Substitutions in a nanobody against the bacterial protein GX446_02345

The target is UPF0434 protein GX446_02345, from Bacteria.

Target sequence: MIDTKLLEILACPACDSRPPVTLDGDTLACAECGRRYPIRDGIPIMLVDEAILPDQGGHETSGSSGT
Starting nanobody: QVQLVESGGGLVQAGGSLRLSCAASGRTDSIAANGWFRQAPGKERDIVAAINARTGYTYYADSVKGRFTISRDNAKNTVYLQMNSLKPEDTAVYYCNALPIDARSGRLSSSWGQGTQVTVSS

Backbone model:
Amino acid sequence: MIDTKLLEILACPACDSRPPVTLDGDTLACAECGRRYPIRDGIPIMLVDEAILPDQGGHETSGSSGT
Amino acid sequence: QVQLVESGGGLVQAGGSLRLSCAASGRTDSIAANGWFRQAPGKERDIVAAINARTGYTYYADSVKGRFTISRDNAKNTVYLQMNSLKPEDTAVYYCNALPIDARSGRLSSSWGQGTQVTVSS
């Protein structure tokens, strides 16, 4: 497993500003454009064509289902 | 494929300074990021510093902030770690790391050097 802090030094390949990415579950996420770059079998895939695009209106507001 | 060789380690008194070097060879144009890690006896290998090879963004572990500086010389394909105000707690084997990217697949990999010993005496 590549260290999280080392992964987070990487930059979003889709953004001209080259913002750093953040590890979010099994993806490296860009806060500027919303793209998520998959980590498959422990291997990060840093291609724009493989990026998971952001969900439109994808704020998760669901509370606990048990209340 | 990338090969890394560390140098610059040694014995130094507390408060002293050392500069580590990590020379890269092979497919060095594929490197996206570099890191320095260290492993003290009986401990896990921990990140010390990292640098993005394109942007120059840096990261430092809290224990070394203000004392250590990572830098990269792109012309020489060499990464440095300047270590100032050394403490006995900094005693460890220091490892250089690189993250090459395959341009076609976008897959990252991880390459390590063999390590260089740094010993800080009180």
């Amino acid at each position: 497993m590549i260290d999280t802090k080392l992964l987070e030094i990487l930059a979003c390949p889709a953004c001209d500003s080259r913002p750093p990415v953040t590890l979010d579950g099994d993806t490296l996420a860009c806060a500027e454009c919303g793209r998520r770059y998959p980590i498959r079998d422990g291997i990060p895939i840093m291609l724009v064509d493989e990026a998971i695009l952001p969900d439109q209106g994808g704020h998760e507001t669901s509370g606990s289902s048990g209340t | 494929q990338v090969q890394l060789v560390e140098s610059g380690g040694g014995l130094v008194q507390a408060g002293g300074s050392l500069r580590l070097s990590c020379a890269a060879s092979g497919r060095t144009d594929s490197i996206a990021a570099n890191g320095w890690f260290r492993q003290a006896p009986g401990k896990e290998r921990d990140i010390v510093a990292a640098i993005n090879a394109r942007t120059g963004y840096t990261y430092y572990a809290d224990s070394v902030k203000g004392r250590f500086t990572i830098s990269r010389d792109n012309a020489k394909n060499t990464v440095y770690l300047q270590m100032n105000s050394l403490k006995p707690e900094d005693t460890a084997v220091y490892y250089c790391n690189a993250l090459p990217i395959d341009a076609r697949s976008g897959r990252l990999s991880s390459s390590w050097g063999q390590g260089t010993q740094v010993t800080v005496s009180s």

Every structure and every binding outcome below is computed; nothing here has been measured in the laboratory. Residues are numbered sequentially along each chain.

1. Given G106N, in CDR3 of the starting nanobody, the model would expect binding that is greatly diminished. In the starting design, the backbone of G106 hydrogen-bonds with the backbone of M46, in a target loop. The mutant has no reliably placed complex, so the fate of that bond cannot be read. Glycine has no side chain, so the likely problem is the bulk that asparagine adds close to the target. The starting design remains the current lead.

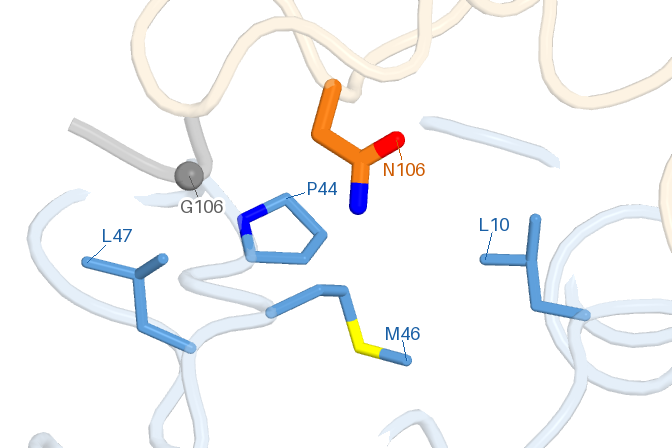
G106N laid onto the earlier design's pose, with the old side chain in gray, the new one in orange and the target's L10, P44, M46 and L47 in blue. Here and below, any dashes link polar atoms that lie close in one sampled model; the description keeps to bonds found in a majority of the models.

2. Under the Y57L variant, in CDR2, interaction with the target is predicted to be strongly disfavoured. In the current lead, Y57 makes only marginal contact with the target's I9 and R18. The model finds no dependable position for L57. Leucine lacks tyrosine's polar hydroxyl, which may matter beside a charged residue such as R18, but contacts this slight hardly account for so large a drop. The lead does not change.

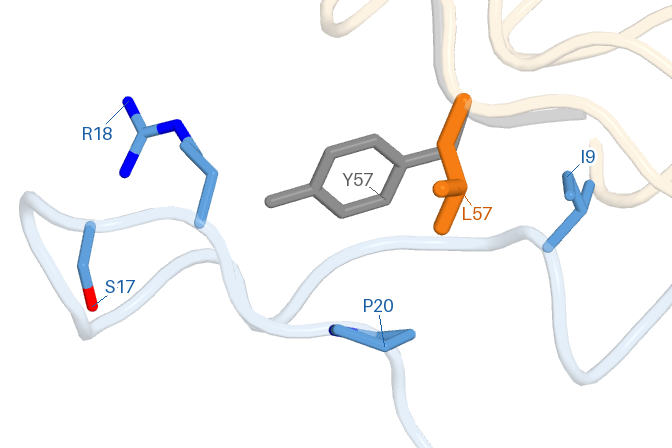
Y57L laid onto the earlier design's pose, with the target's I9, S17, R18 and P20.

3. Owing to N34S, in CDR1, the complex is predicted to stay about as strong as before. N34 only grazes L6 on the target's helix, and S34 does the same. Elsewhere, the binder's N97 now rests against L6. Exchanging one small polar side chain for another at the fringe of a hydrophobic contact probably alters little. The substitution is not carried forward.

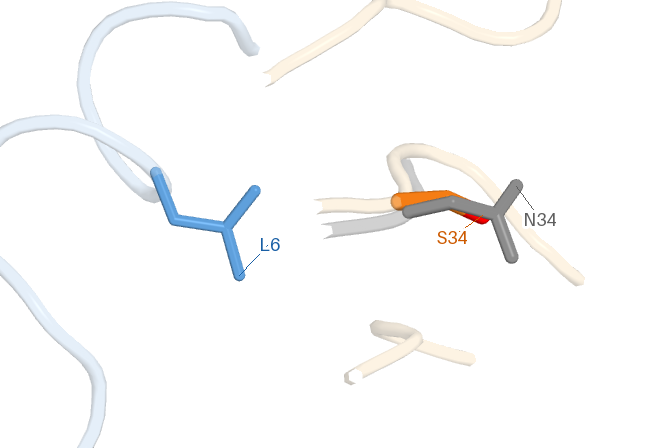
N34S, with the target's L6.

4. Given L99R, in CDR3, the model would expect binding that is greatly diminished. L99 sits against I2 and L6, two aliphatic residues of the target, and so makes a purely hydrophobic contact. With arginine there, no trustworthy arrangement emerges. The plausible reason is charge: arginine would have to bring a positive group into greasy surroundings that offer it little in return. The current lead is still the starting design.

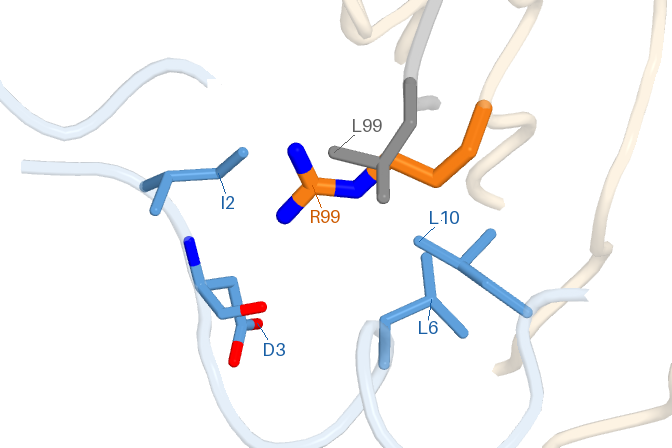
L99R, with the target's I2, D3, L6 and L10.

5. Under the S110E variant, near the end of CDR3, interaction with the target is predicted to be favoured. S110 comes only marginally close to I2, whereas E110 lies firmly against it. Glutamate is longer than serine, so the carbon part of its side chain can probably cover I2 while the charged end stays in water. This mutant becomes the current lead, and E110 is carried forward.

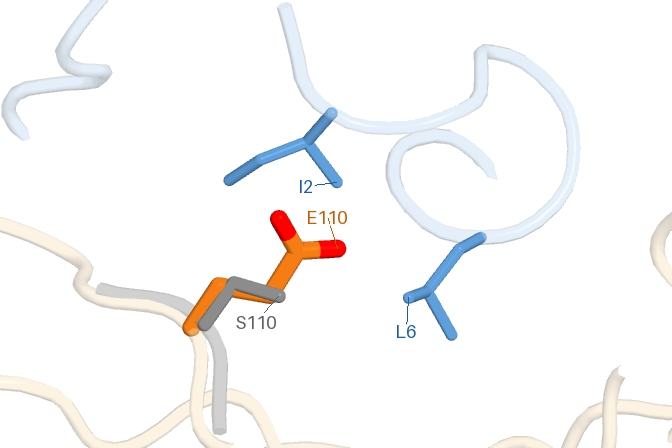
S110E, with the target's I2 and L6.

6. Owing to L99F, the complex is predicted to weaken sharply. In the new lead, L99 touches L10 as well as I2 and L6. Phenylalanine is also hydrophobic, yet the model cannot place the mutant with any certainty. Polarity is therefore not the whole story at this position; the larger, flat aromatic ring probably fits less well than leucine among these three aliphatic residues. L99 stays in the lead.

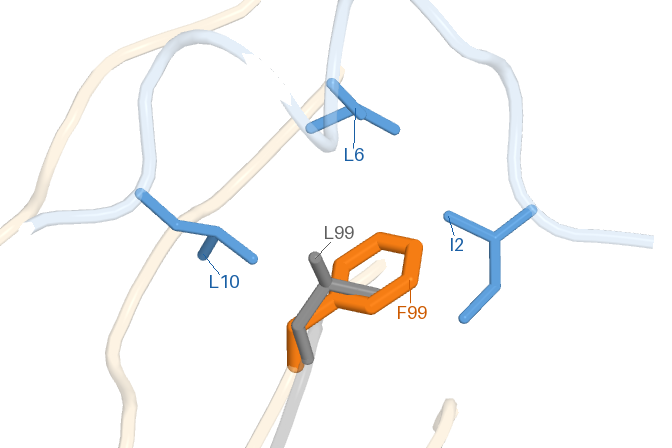
L99F, with the target's I2, L6 and L10.

7. Given N52H/T55V/Y59L, all in CDR2, the model would expect binding that is diminished. The side chain of N52 hydrogen-bonds to the backbone of I9. H52 loses that bond but touches I9, L10 and A11. V55 keeps the contact with R18 that T55 had, and L59 keeps K5 and adds I9. Around them, Y57 gains a hydrogen bond to the backbone of R18, R54 moves away from R18, and L108 lets go of M46. The lost N52 bond may outweigh the added contacts, but the three substitutions cannot be separated. None is carried forward.

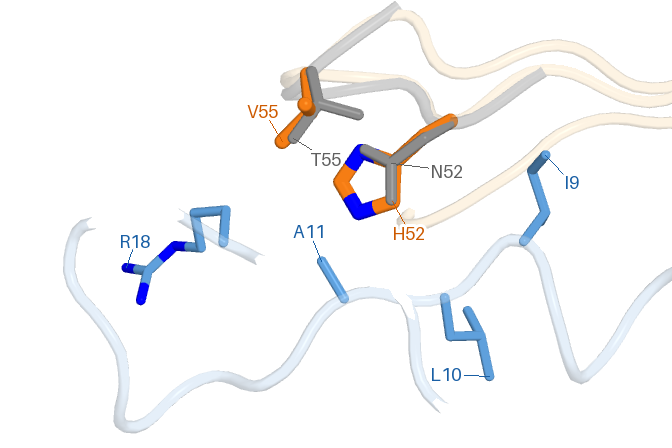
N52H and T55V, with the target's I9, L10, A11 and R18.

8. Under the G106R variant, interaction with the target is predicted to be strongly disfavoured. The position is again the glycine whose backbone pairs with that of M46. As with asparagine, the predicted complex is too uncertain to show whether the pairing persists. Arginine is far larger than glycine and also charged, so crowding against the M46 loop is the simplest explanation, and it covers both variants. G106 stays.

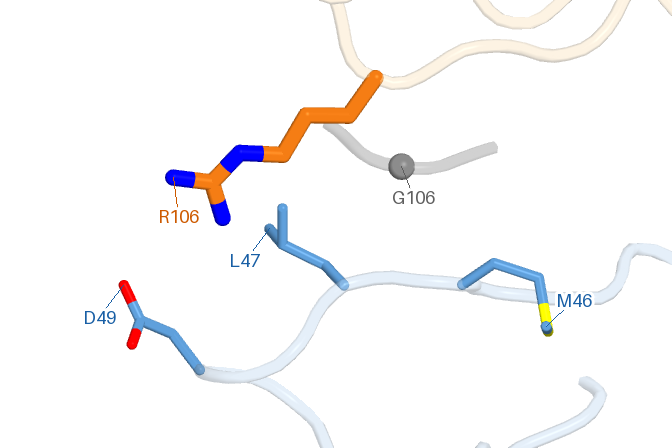
G106R laid onto the earlier design's pose, with the target's M46, L47 and D49.

9. Owing to L99G, the complex is predicted to weaken sharply. This substitution removes the side chain that covers I2, L6 and L10, and the model no longer settles on a credible interface. Glycine can offer no hydrophobic surface in its place, which probably leaves those three target residues poorly covered. The current lead, with L99 and E110, is unchanged.

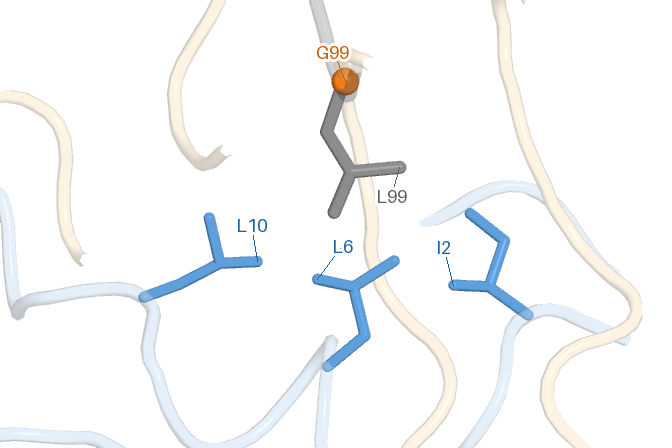
L99G laid onto the earlier design's pose, with the target's I2, L6 and L10.

10. Given R107K, in CDR3, the model would expect binding that is essentially unaltered. R107 lies along I43 and I45 in a target loop, and K107 does exactly the same. Both side chains are long, positively charged and flexible, and their carbon chains can probably cover the two isoleucines equally well. With nothing gained, R107 remains in the lead.

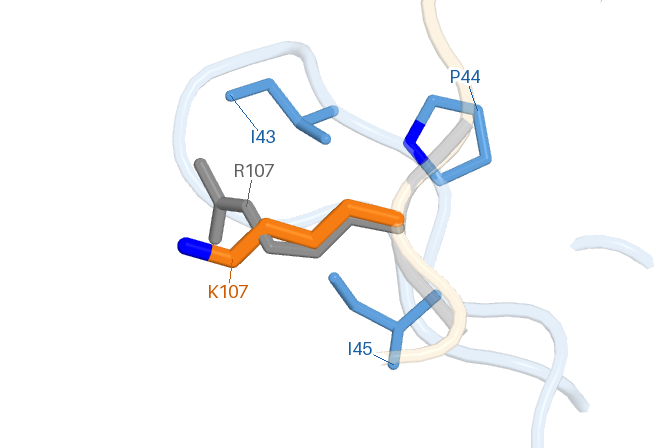
R107K, with the target's I43, P44 and I45.

11. Under the Y57R variant, interaction with the target is predicted to be favoured. In the current lead, Y57 touches I9 alone. R57 keeps that contact, reaches P20 and hydrogen-bonds through its side chain to the backbone of R18. Arginine's length and its capacity for hydrogen bonding probably suit this spot, even with a positively charged target residue nearby, because the bond is to backbone. This mutant becomes the current lead, now carrying R57 and E110.

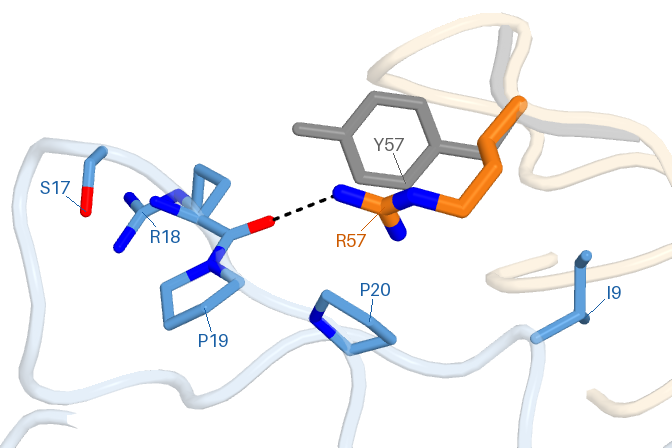
Y57R, with the target's I9, S17, R18, P19 and P20.

12. Owing to S109Y, in CDR3, the complex is predicted to weaken. Neither S109 nor Y109 makes a lasting contact with the target, so the contacts do not explain the result. An indirect effect is possible, since tyrosine is much bulkier than serine and sits between residues that do touch the target. S109 is retained.

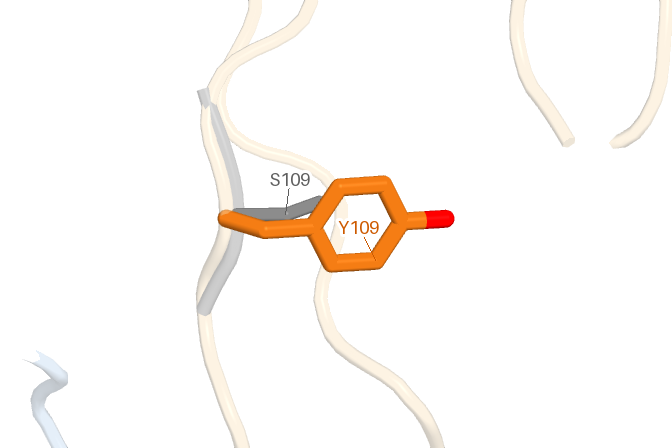
S109Y, with no target residue close enough to be drawn.

13. Given R57K/Y59L/L108F, the first two in CDR2 and the last in CDR3, the model would expect binding that is greatly diminished. In the lead, R57 touches I9 and P20 and bonds to the backbone of R18, while Y59 lies against K5. L108 covers L10, P44 and M46, and its backbone pairs with that of P44. None of the three replacements can be placed reliably. Phenylalanine's bulk may be one difficulty, but the blame cannot be divided. All three are left behind.

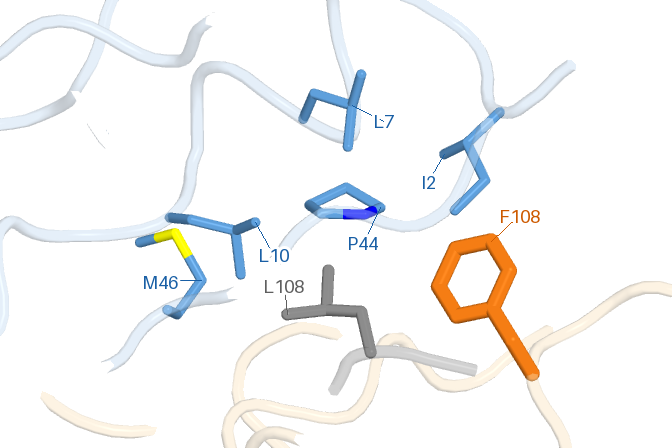
L108F laid onto the earlier design's pose, with the target's I2, L7, L10, P44 and M46.

14. Under the D29S/R107E/L108I variant, with the first substitution in CDR1 and the others in CDR3, interaction with the target is predicted to be favoured. Position 29 has no steady target contact before or after. E107 still covers I43 and I45, and I108 keeps L10, P44, M46 and the backbone bond to P44. The binder's I101 even loses M46. The contacts therefore do not account for the gain, nor show which substitution matters. All three are carried forward, and this mutant is the current lead.

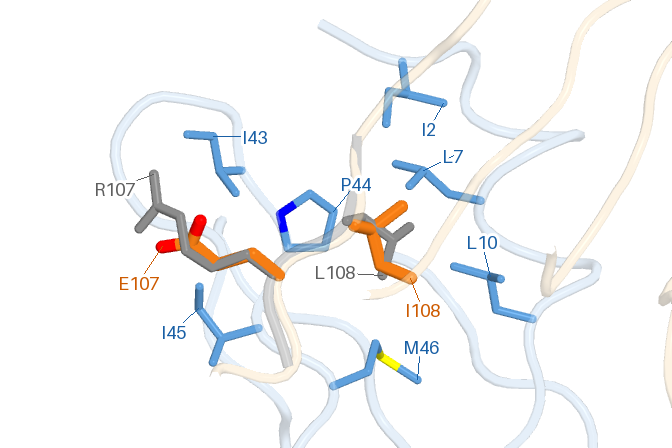
L108I and R107E, with the target's I2, L7, L10, I43, P44, I45 and M46.

15. Owing to G35L/S105N/I108Y, in CDR1 and CDR3, the complex is predicted to weaken sharply. G35 lightly meets L6, and S105 lightly meets I45 and L47. I108 is more deeply engaged, with L10, P44 and M46. The model gives no believable position for any replacement. All three are larger than what they replace, so crowding is a fair inference, though no single one can be held responsible. The lead stands.

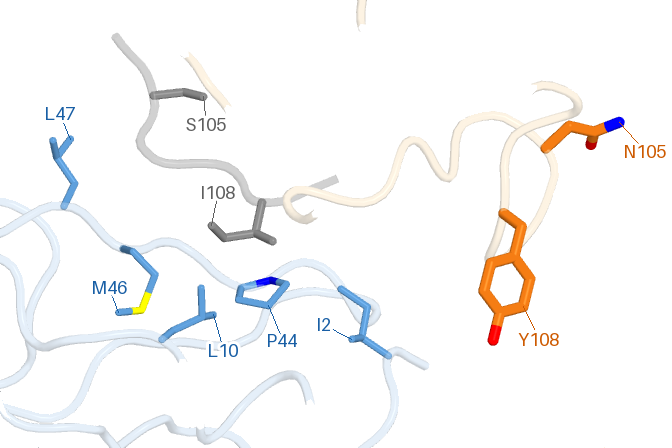
I108Y and S105N laid onto the earlier design's pose, with the target's I2, L10, P44, M46 and L47.

16. Given A33V/R54K/S105A, in CDR1, CDR2 and CDR3 respectively, the model would expect binding that is greatly diminished. A33 skims L6, I9 and L10; R54 lies against R18 despite their like charges; S105 skims I45 and L47. The mutant's interface cannot be read with confidence. These are modest changes in size and polarity, and the earlier contacts do not explain so large a loss. The lead is kept.

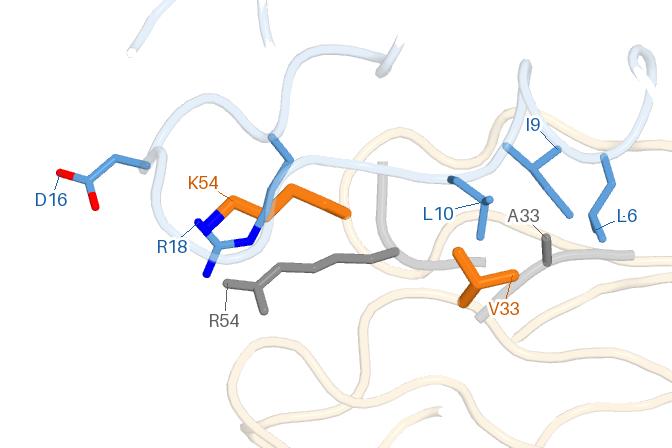
A33V and R54K, with the target's L6, I9, L10, D16 and R18.

The best design overall is therefore the mutant from trial 14, carrying D29S, Y57R, R107E, L108I and S110E. Its binding is predicted to be far better than that of the starting nanobody.

Final design: QVQLVESGGGLVQAGGSLRLSCAASGRTSSIAANGWFRQAPGKERDIVAAINARTGRTYYADSVKGRFTISRDNAKNTVYLQMNSLKPEDTAVYYCNALPIDARSGEISESWGQGTQVTVSS

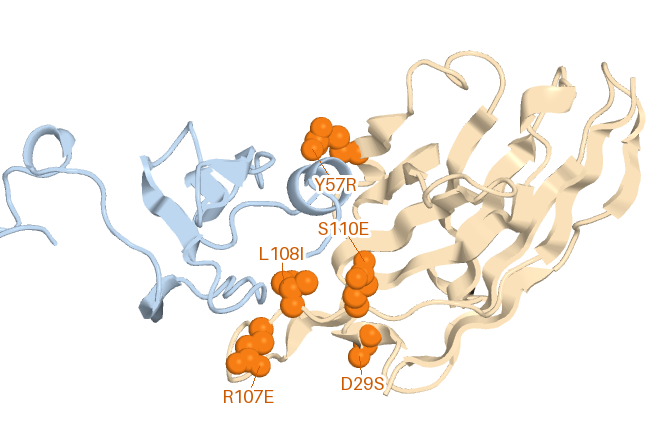
The whole final complex, with the target in pale blue, the binder in pale orange and the side chains that differ from the start as orange spheres.

What the predictions favour is a binder that covers a hydrophobic patch formed by the target's I2, L6, I9, L10, P44 and M46, and adds a few hydrogen bonds to its backbone. Position 99 carries much of this and calls for leucine: charge, an aromatic ring and a missing side chain are all predicted to be costly. Position 106 calls for glycine, since both larger residues tried there fare badly. Position 108 accepts leucine or isoleucine; phenylalanine and tyrosine appear only in failing combinations, so avoiding aromatics there is a cautious preference. At 57, a long side chain that can hydrogen-bond to backbone is favoured: arginine improves on tyrosine, leucine is poor, and lysine was tried only in company. Glutamate at 110 helps cover I2. Position 107 is tolerant, keeping its isoleucine contacts as arginine, lysine or glutamate. N52, R54 and Y59 are best kept, although their replacements were never tested alone. F37, I47 and A50 also line the interface but were never varied. Finally, bulk at 109 is best avoided, even though that residue does not touch the target.